The binder, a helical miniprotein of 68 residues, covers a largely hydrophobic face of the β-sheet of ribosomal silencing factor RsfS, together with the loops and helix that border it. Its first helix lies across the sheet, and its third runs beside a loop at the edge of the site.

Target sequence: MEKVELTGKLKIIDQSAEAKGGADIQVLDIRQMTSIADYFVIVSGNSTPQLNAIAEEIEDNMAEAGYETYHHEGNGMSRWIVLDYGDIIVHIFHREMREFYNLERLWTQDFKEETE

Starting binder sequence: SRRELRRLLNRGRARLAVSLAFLAAFAGDAEAAREIVRDFRRDIAPTLEGEDRRETDEAVRAIERELQ

Predicted starting complex, target first:
């Protein structure tokens, strides 16, 4: 479930990922923790082609709106793709990588308390 | 130029590494987060200069606070 209202860039990213079957989309507001970015966006996919398709759709639609990707790291074969837009960093995980790293906590509840 | 391309690549690698360490710390996987930070300091941090270094150093300190 989404924790913040999506506007602008975040909405483009969310809709682009959904259009290619991206699942369990999470937006994490990290502004109070670090200045490296404003948001992390987490997306899951099920296969190498799907991860690549999600990343491509996001990049295409962001570019159409005037937002260029600063860095694209990884690919579907690596099962983890990162798209860096400066204020937003998008992580696209193969579902298996997400479970392997015990990242399920990111998808259970909003962050009402500070992590310890 | 080759120098500028390398600087942009190194900055991207740094931001990738610290964002991964943040996610690991946030998920409660302190061992993974510390390993990523250690590898970052060994392999990536020395390639950074100026604001790139300052920005990621700040992020690493924030990660380390989350791990305490």

All structures and changes in binding described here are computed, not measured. Each variant is made from the best design so far, called the current lead, and is compared with it. Mutated residues always belong to the binder.

## Variant 1

Phe26→Glu + Glu66→Gly replaces a helix 1 ring that rests on target Leu28, Met33 and Phe111, and a helix 3 glutamate that grazes Met33. The variant is predicted to bind far worse, and no reliable bound arrangement emerges. Putting a charge into that hydrophobic patch is the likelier cause, although glycine may also weaken helix 3.

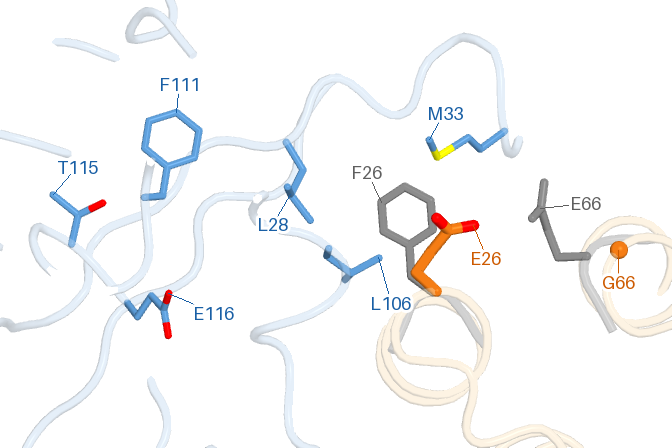
Phe26→Glu + Glu66→Gly near target Leu28, Met33 and Phe111, with old side chains in gray, new ones in orange and target residues in blue. These views use one predicted model apiece and draw its polar contacts as dashes; the text goes by what most predictions agree on, which may be fewer bonds.

## Variant 2

Leu8→Met + Gln68→Met alters residues in helix 1 and at the C-terminus, neither in consistent contact with the target. Predicted binding is essentially unchanged, and the starting design remains the current lead. Met8 only brushes target His71, while Met68 makes no lasting contact.

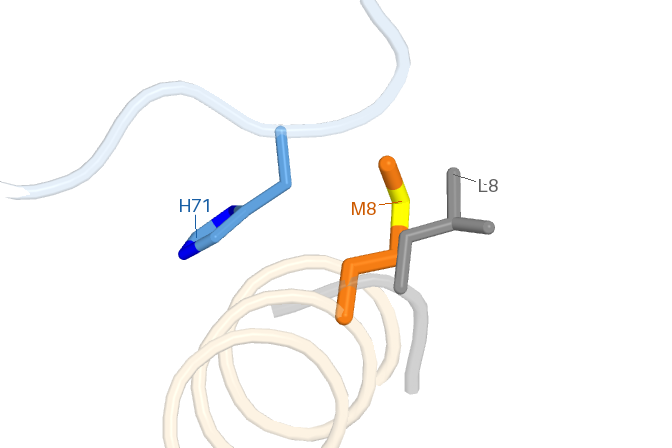
Leu8→Met beside target His71.

## Variant 3

In Leu9→Arg + Glu66→Leu, the original leucine lightly touches target His71 and the glutamate lightly touches target Met33. This variant is predicted to bind better and becomes the current lead. Neither new side chain engages the target steadily, so the contacts do not explain the gain.

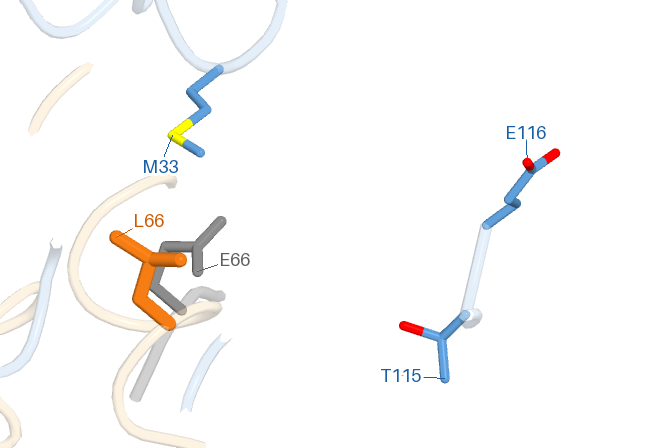
Glu66→Leu with target Met33, Thr115 and Glu116.

## Variant 4

Arg15→Leu + Leu23→Met changes two helix 1 residues. Arg15 forms a salt bridge with target Asp84, hydrogen-bonds to the backbone of Ile36 and Gly86, and lies against Ile36. Leu23 sits on target Phe40, Ile42, His91 and Phe93. The pair is predicted to bind far worse.

Leu15 still reaches target Ile36 and Asp84 but cannot make the polar bonds, and Met23 keeps only Ile42 and Phe93. Either loss could be responsible, and a new salt bridge from binder Arg11 to target Asp84 does not appear to compensate.

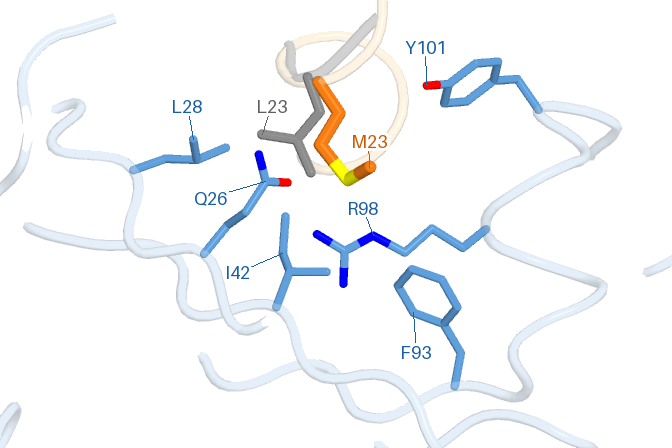
Leu23→Met near target Ile42 and Phe93, with the earlier binder superimposed on the new pose.

## Variant 5

Arg13→Thr + Arg15→Ile removes one arginine that skims target His71 and another that bonds to target Asp84, Ile36 and Gly86. Predicted binding is much worse. The binder shifts, leaving Ile15 against target Ile36 and Ile89, and Thr13 just reaching Glu73. As with leucine, hydrophobic contact at position 15 seems a poor substitute for arginine's charge and hydrogen bonds.

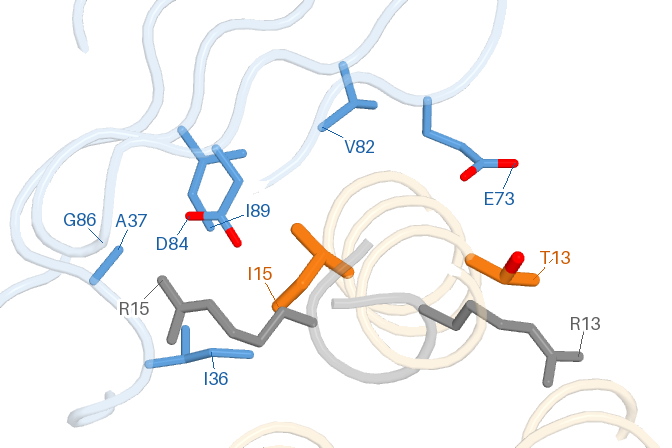
Arg13→Thr + Arg15→Ile with target Ile36, Glu73, Asp84 and Ile89.

## Variant 6

Phe22→Ile + Ala32→Val exchanges a helix 1 ring lying on target Thr34 and Phe40, and a helix 2 alanine against target Tyr101. The result is predicted to bind worse. Ile22 keeps target Phe40 and trades Thr34 for Met33, while Val32 only grazes Tyr101 and Asn102. A branched side chain may fill the space at 22 less well than a flat ring, though the two effects cannot be separated.

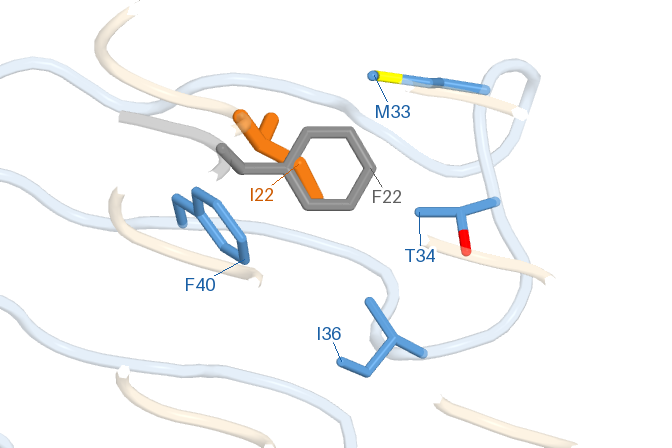
Phe22→Ile among target Met33, Thr34, Ile36 and Phe40.

## Variant 7

Ser19→Pro + Glu55→Arg affects a serine that hydrogen-bonds to target His91 and fits against Phe40 and Ile89, plus a helix 3 glutamate on target Ile36. The variant is predicted to bind far worse and cannot be placed on the target with confidence. Proline lacks the hydroxyl and probably distorts helix 1 in the middle of the interface, although Arg55 may contribute.

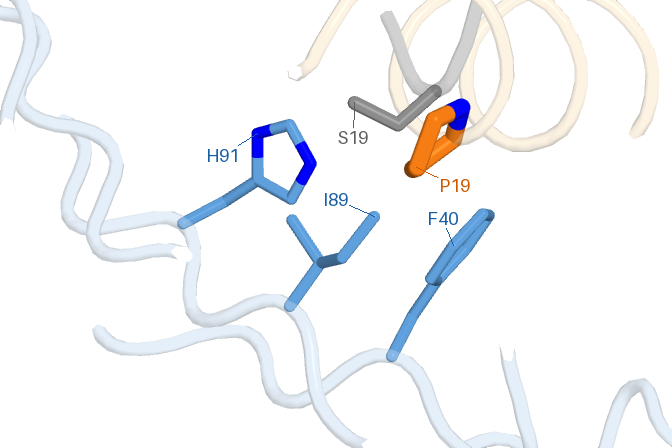
Ser19→Pro superimposed on the earlier pose, with target Phe40, Ile89 and His91.

## Variant 8

Gly12→Leu + Glu58→Gln changes a helix 1 glycine in slight contact with target His71 and a helix 3 glutamate hydrogen-bonded to target Thr34. Binding is predicted to be far worse, with no well-defined complex. Leucine may be too large where the helix passes the sheet, and losing the charge at 58 may add to the cost.

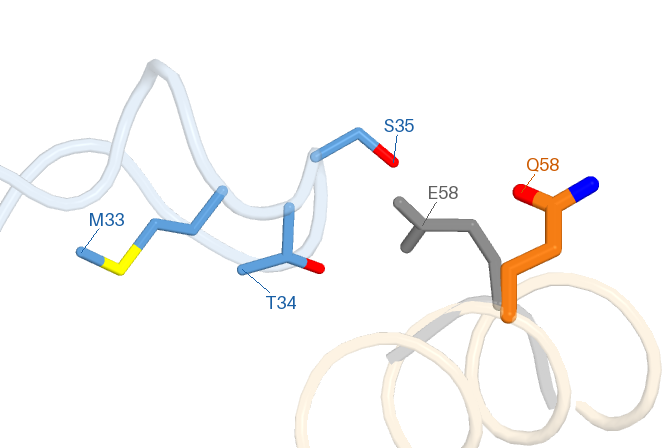
Glu58→Gln superimposed on the earlier pose, with target Met33, Thr34 and Ser35.

## Variant 9

Leu16→Tyr + Ala62→Lys enlarges a helix 1 residue resting on target Glu73 and Val82, and a helix 3 residue at the fringe of target Met33 and Thr34. This combination is predicted to bind much worse. Tyr16 keeps the same partners and Lys62 meets target Met33, but the binder moves and its Phe26 loses target Leu28. Added bulk at either site may force the shift.

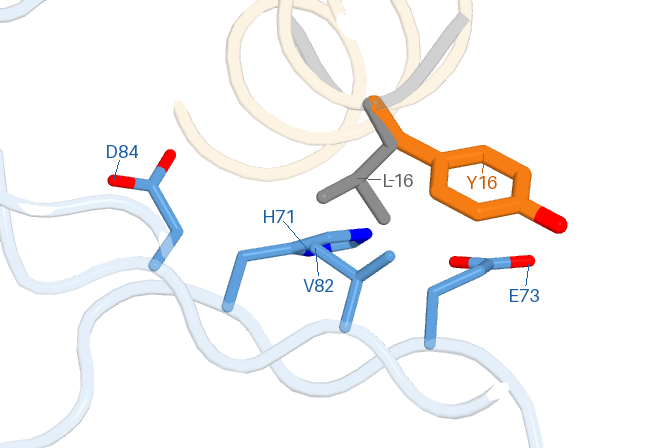
Leu16→Tyr with target His71, Glu73, Val82 and Asp84.

## Variant 10

Leu8→Arg + Ala24→Glu places charges at two helix 1 positions that have no regular target partner. The variant is predicted to bind better, and both mutations pass into the current lead. Glu24 lies against target Tyr101 and Leu103, whereas Arg8 only brushes His71. Binder Leu20 and Leu23 gain target Tyr101 and Leu106, respectively, and the backbone of binder Ala27 bonds to target Arg105. Closer engagement of this target helix plausibly explains the gain, but neither mutation is tested alone.

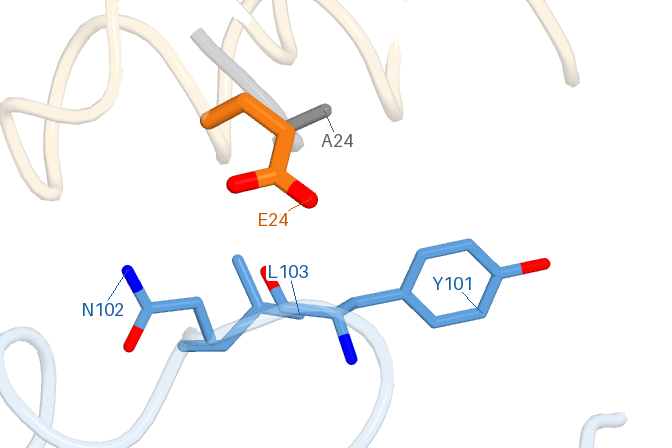
Ala24→Glu beside target Tyr101, Asn102 and Leu103.

## Variant 11

Arg11→Lys + Glu58→Gln alters an arginine without a steady partner and the glutamate that hydrogen-bonds to target Thr34 and Ser35. Predicted binding is worse. Lys11 grazes target Tyr70, Gln58 retains only a faint contact with Ser35, and binder Leu23 loses target Phe93. The amide probably accepts hydrogen bonds from this hydroxyl-bearing loop less well than a carboxylate does.

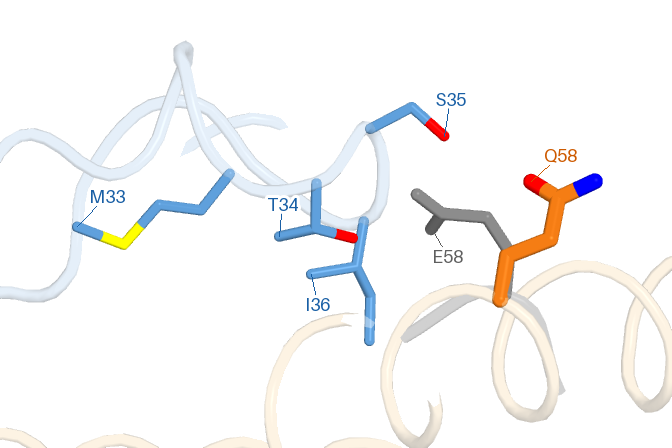
Glu58→Gln beside the target loop from Met33 to Ile36.

## Variant 12

Leu16→Ala shortens a side chain that contacts target Glu73, Trp80 and Val82. The single mutant is predicted to bind better and takes over as the current lead. Ala16 still touches Glu73 and Val82. Binder Leu20 gains target Phe93 and binder Phe22 gains Ile30 and Met33, while binder Phe26 and Glu55 lose target Ile30 and Ile36, respectively. A small residue may let helix 1 settle more closely onto the sheet, which also fits the result with tyrosine.

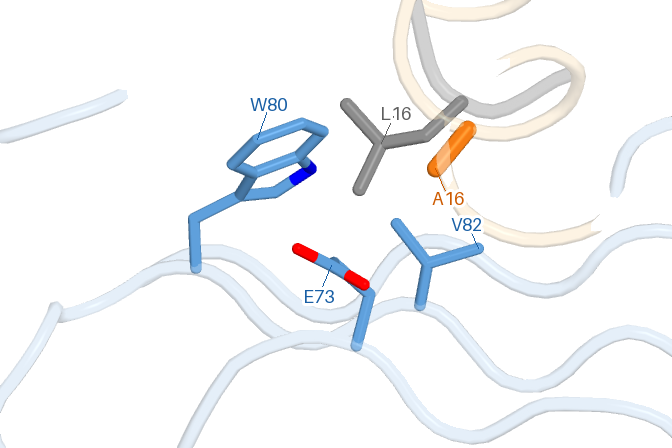
Leu16→Ala over target Glu73, Trp80 and Val82.

## Variant 13

Phe26→Met replaces the ring held among target Leu28, Met33, Leu106 and Phe111. The variant is predicted to bind about as well, and the current lead keeps phenylalanine. Met26 contacts target Leu28, Ile30, Met33 and Phe111, suggesting that this patch needs hydrophobic bulk more than an aromatic ring.

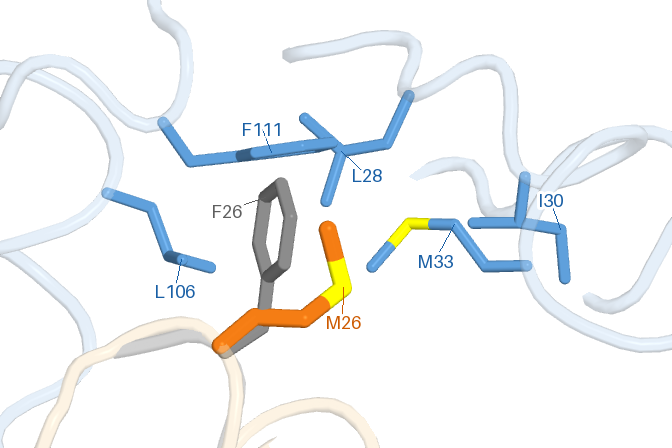
Phe26→Met among target Leu28, Ile30, Met33, Leu106 and Phe111.

## Variant 14

Glu24→Val + Glu55→Ala removes one glutamate lying on target Tyr101 and Leu103 and another that now has no stable contact. Predicted binding hardly changes, and neither mutation is kept. Val24 retains Tyr101 and Ala55 stays free, while binder Ala16 gains target Trp80 and the binder's own Ile36 meets target Tyr101. Neither negative charge appears essential.

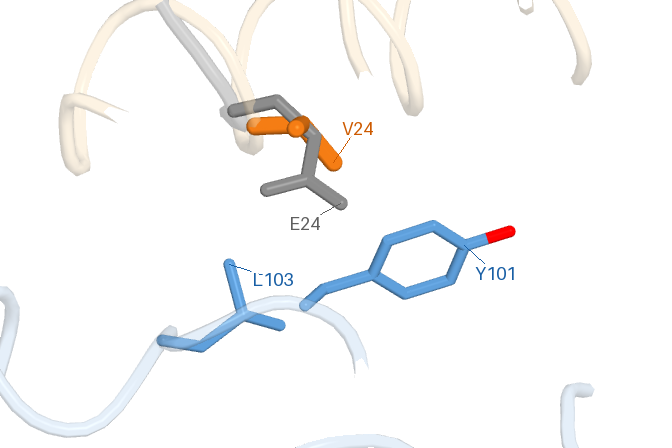
Glu24→Val beside target Tyr101 and Leu103.

## Variant 15

Glu24→Tyr puts a ring in place of the glutamate on target Tyr101 and Leu103. It is predicted to bind much like the current lead, which stands. Tyr24 keeps both partners, and gains and losses elsewhere along helix 1 may offset each other.

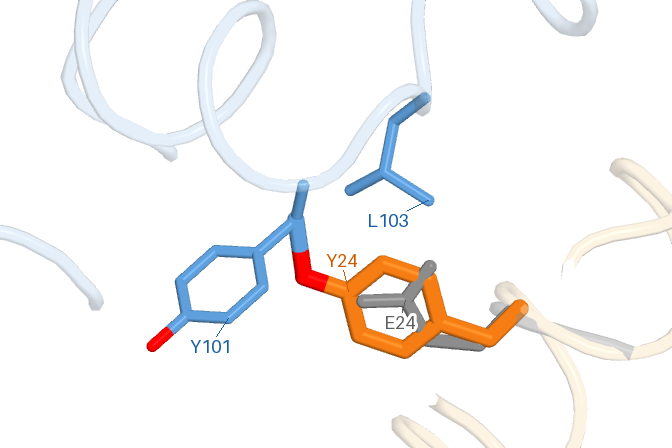
Glu24→Tyr beside target Tyr101 and Leu103.

## Variant 16

Gly12→His adds a side chain where the binder only skims target His71. This mutant is predicted to bind far worse. His12 lies against target His71 and hydrogen-bonds to Asp84, yet binder Ala16 loses target Glu73, Phe26 loses target Leu106, and Glu58 loses its bond to target Ser35. Bulk at position 12 probably disturbs the seating of the whole binder, as leucine may also do, and the new local contacts do not repay that cost.

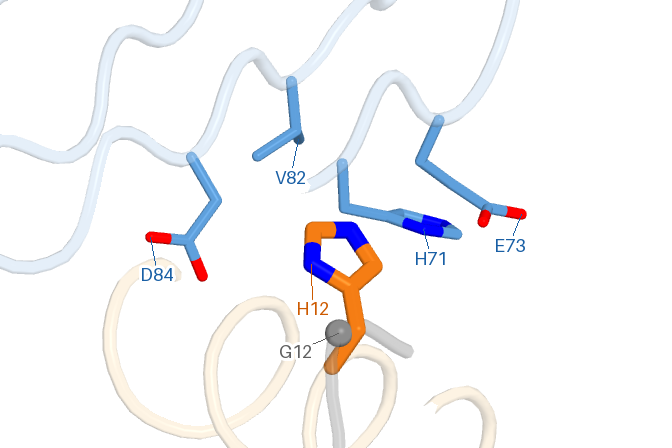
Gly12→His with target His71, Glu73, Val82 and Asp84.

## Variant 17

Phe22→Lys replaces a ring now surrounded by target Ile30, Met33, Thr34 and Phe40. Much worse binding is predicted. Lys22 keeps only Met33 and Phe40, and binder Leu20 and Glu24 lose target Tyr101, although Glu24 gains a salt bridge with target Arg98. Lysine likely covers this mostly nonpolar surface poorly, and its charge is costly to remove from water.

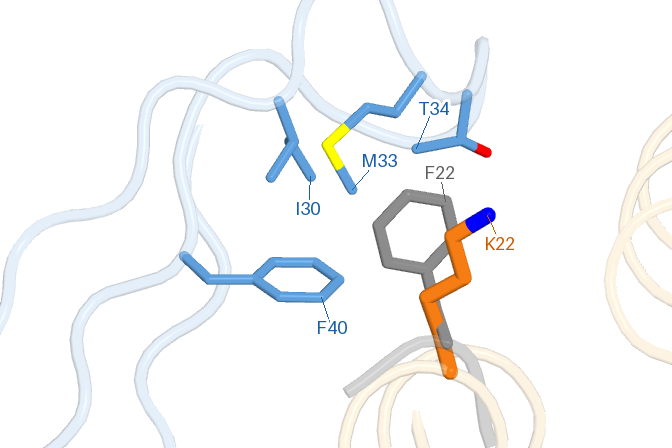
Phe22→Lys among target Ile30, Met33, Thr34 and Phe40.

## Variant 18

Glu24→His again alters the residue resting on target Tyr101 and Leu103. Predicted binding stays level, so glutamate is retained. His24 contacts target Phe100 instead, and binder Arg11 gains a hydrogen bond to target Tyr70. This edge of the interface seems to accommodate quite different side chains.

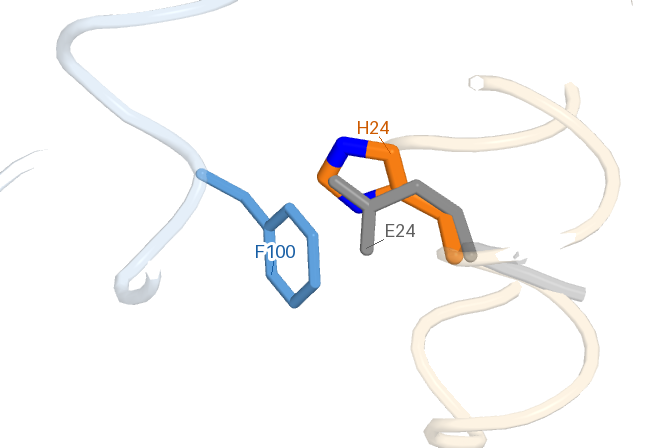
Glu24→His near target Phe100, with the earlier binder superimposed on the new pose.

## Variant 19

Arg15→Leu + Leu66→Ser replaces the arginine bonded to target Asp84, Ile36 and Gly86, along with a leucine that has no steady contact. The variant is predicted to bind far worse, and its position on the target is uncertain. Loss of the arginine's polar bonds is the likely cause, since all three variants lacking it fare similarly despite different accompanying mutations.

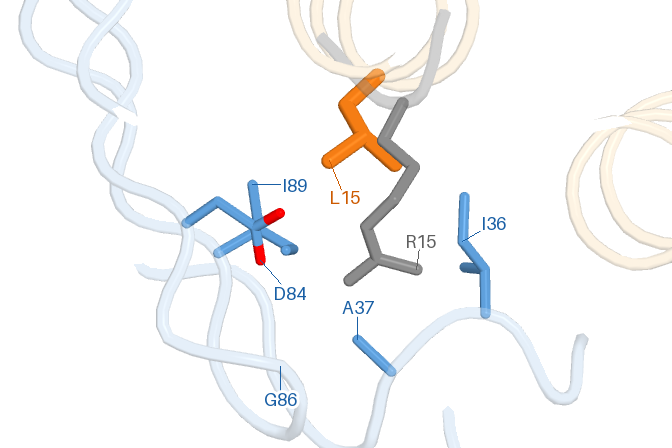
Arg15→Leu with target Ile36, Asp84, Gly86 and Ile89.

## The resulting design and the target's preferences

The best design is variant 12, which carries Leu8→Arg + Leu9→Arg + Leu16→Ala + Ala24→Glu + Glu66→Leu. It is predicted to bind far better than the starting design, and its interface is modelled with confidence.

Final binder sequence: SRRELRRRRNRGRARAAVSLAFLEAFAGDAEAAREIVRDFRRDIAPTLEGEDRRETDEAVRAIERLLQ

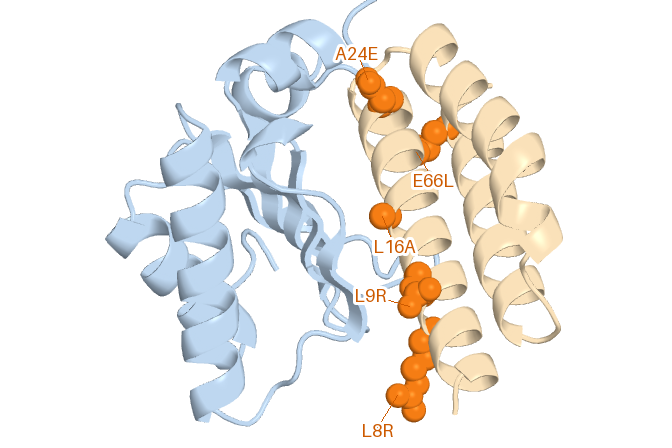
The final complex, with the target in pale blue, the binder in pale orange and side chains that differ from the start as orange spheres.

The predictions favor a binder whose first helix presents a hydrophobic face, formed by Leu20, Phe22, Leu23 and Phe26, to the target's sheet and its borders. Phenylalanine is the best residue tried at 22, whereas methionine serves equally at 26. Polar contacts flank this core: binder Arg15 engages target Asp84 and nearby backbone, and binder Glu58 engages target Thr34 and Ser35. Within the core, binder Ser19 bonds to target His91. The support for these three polar residues comes from paired mutations only.

Small residues are favored where helix 1 passes target His71, Glu73 and Val82, with glycine at 12 and alanine at 16. Position 24 is permissive, as glutamate, valine, tyrosine and histidine all reach the target segment from Phe100 to Leu103 with similar predicted binding. The predictions argue against bulk at 12 or 16, charge at 22 or 26, proline at 19, an aliphatic residue at 15, and an amide in place of the carboxylate at 58.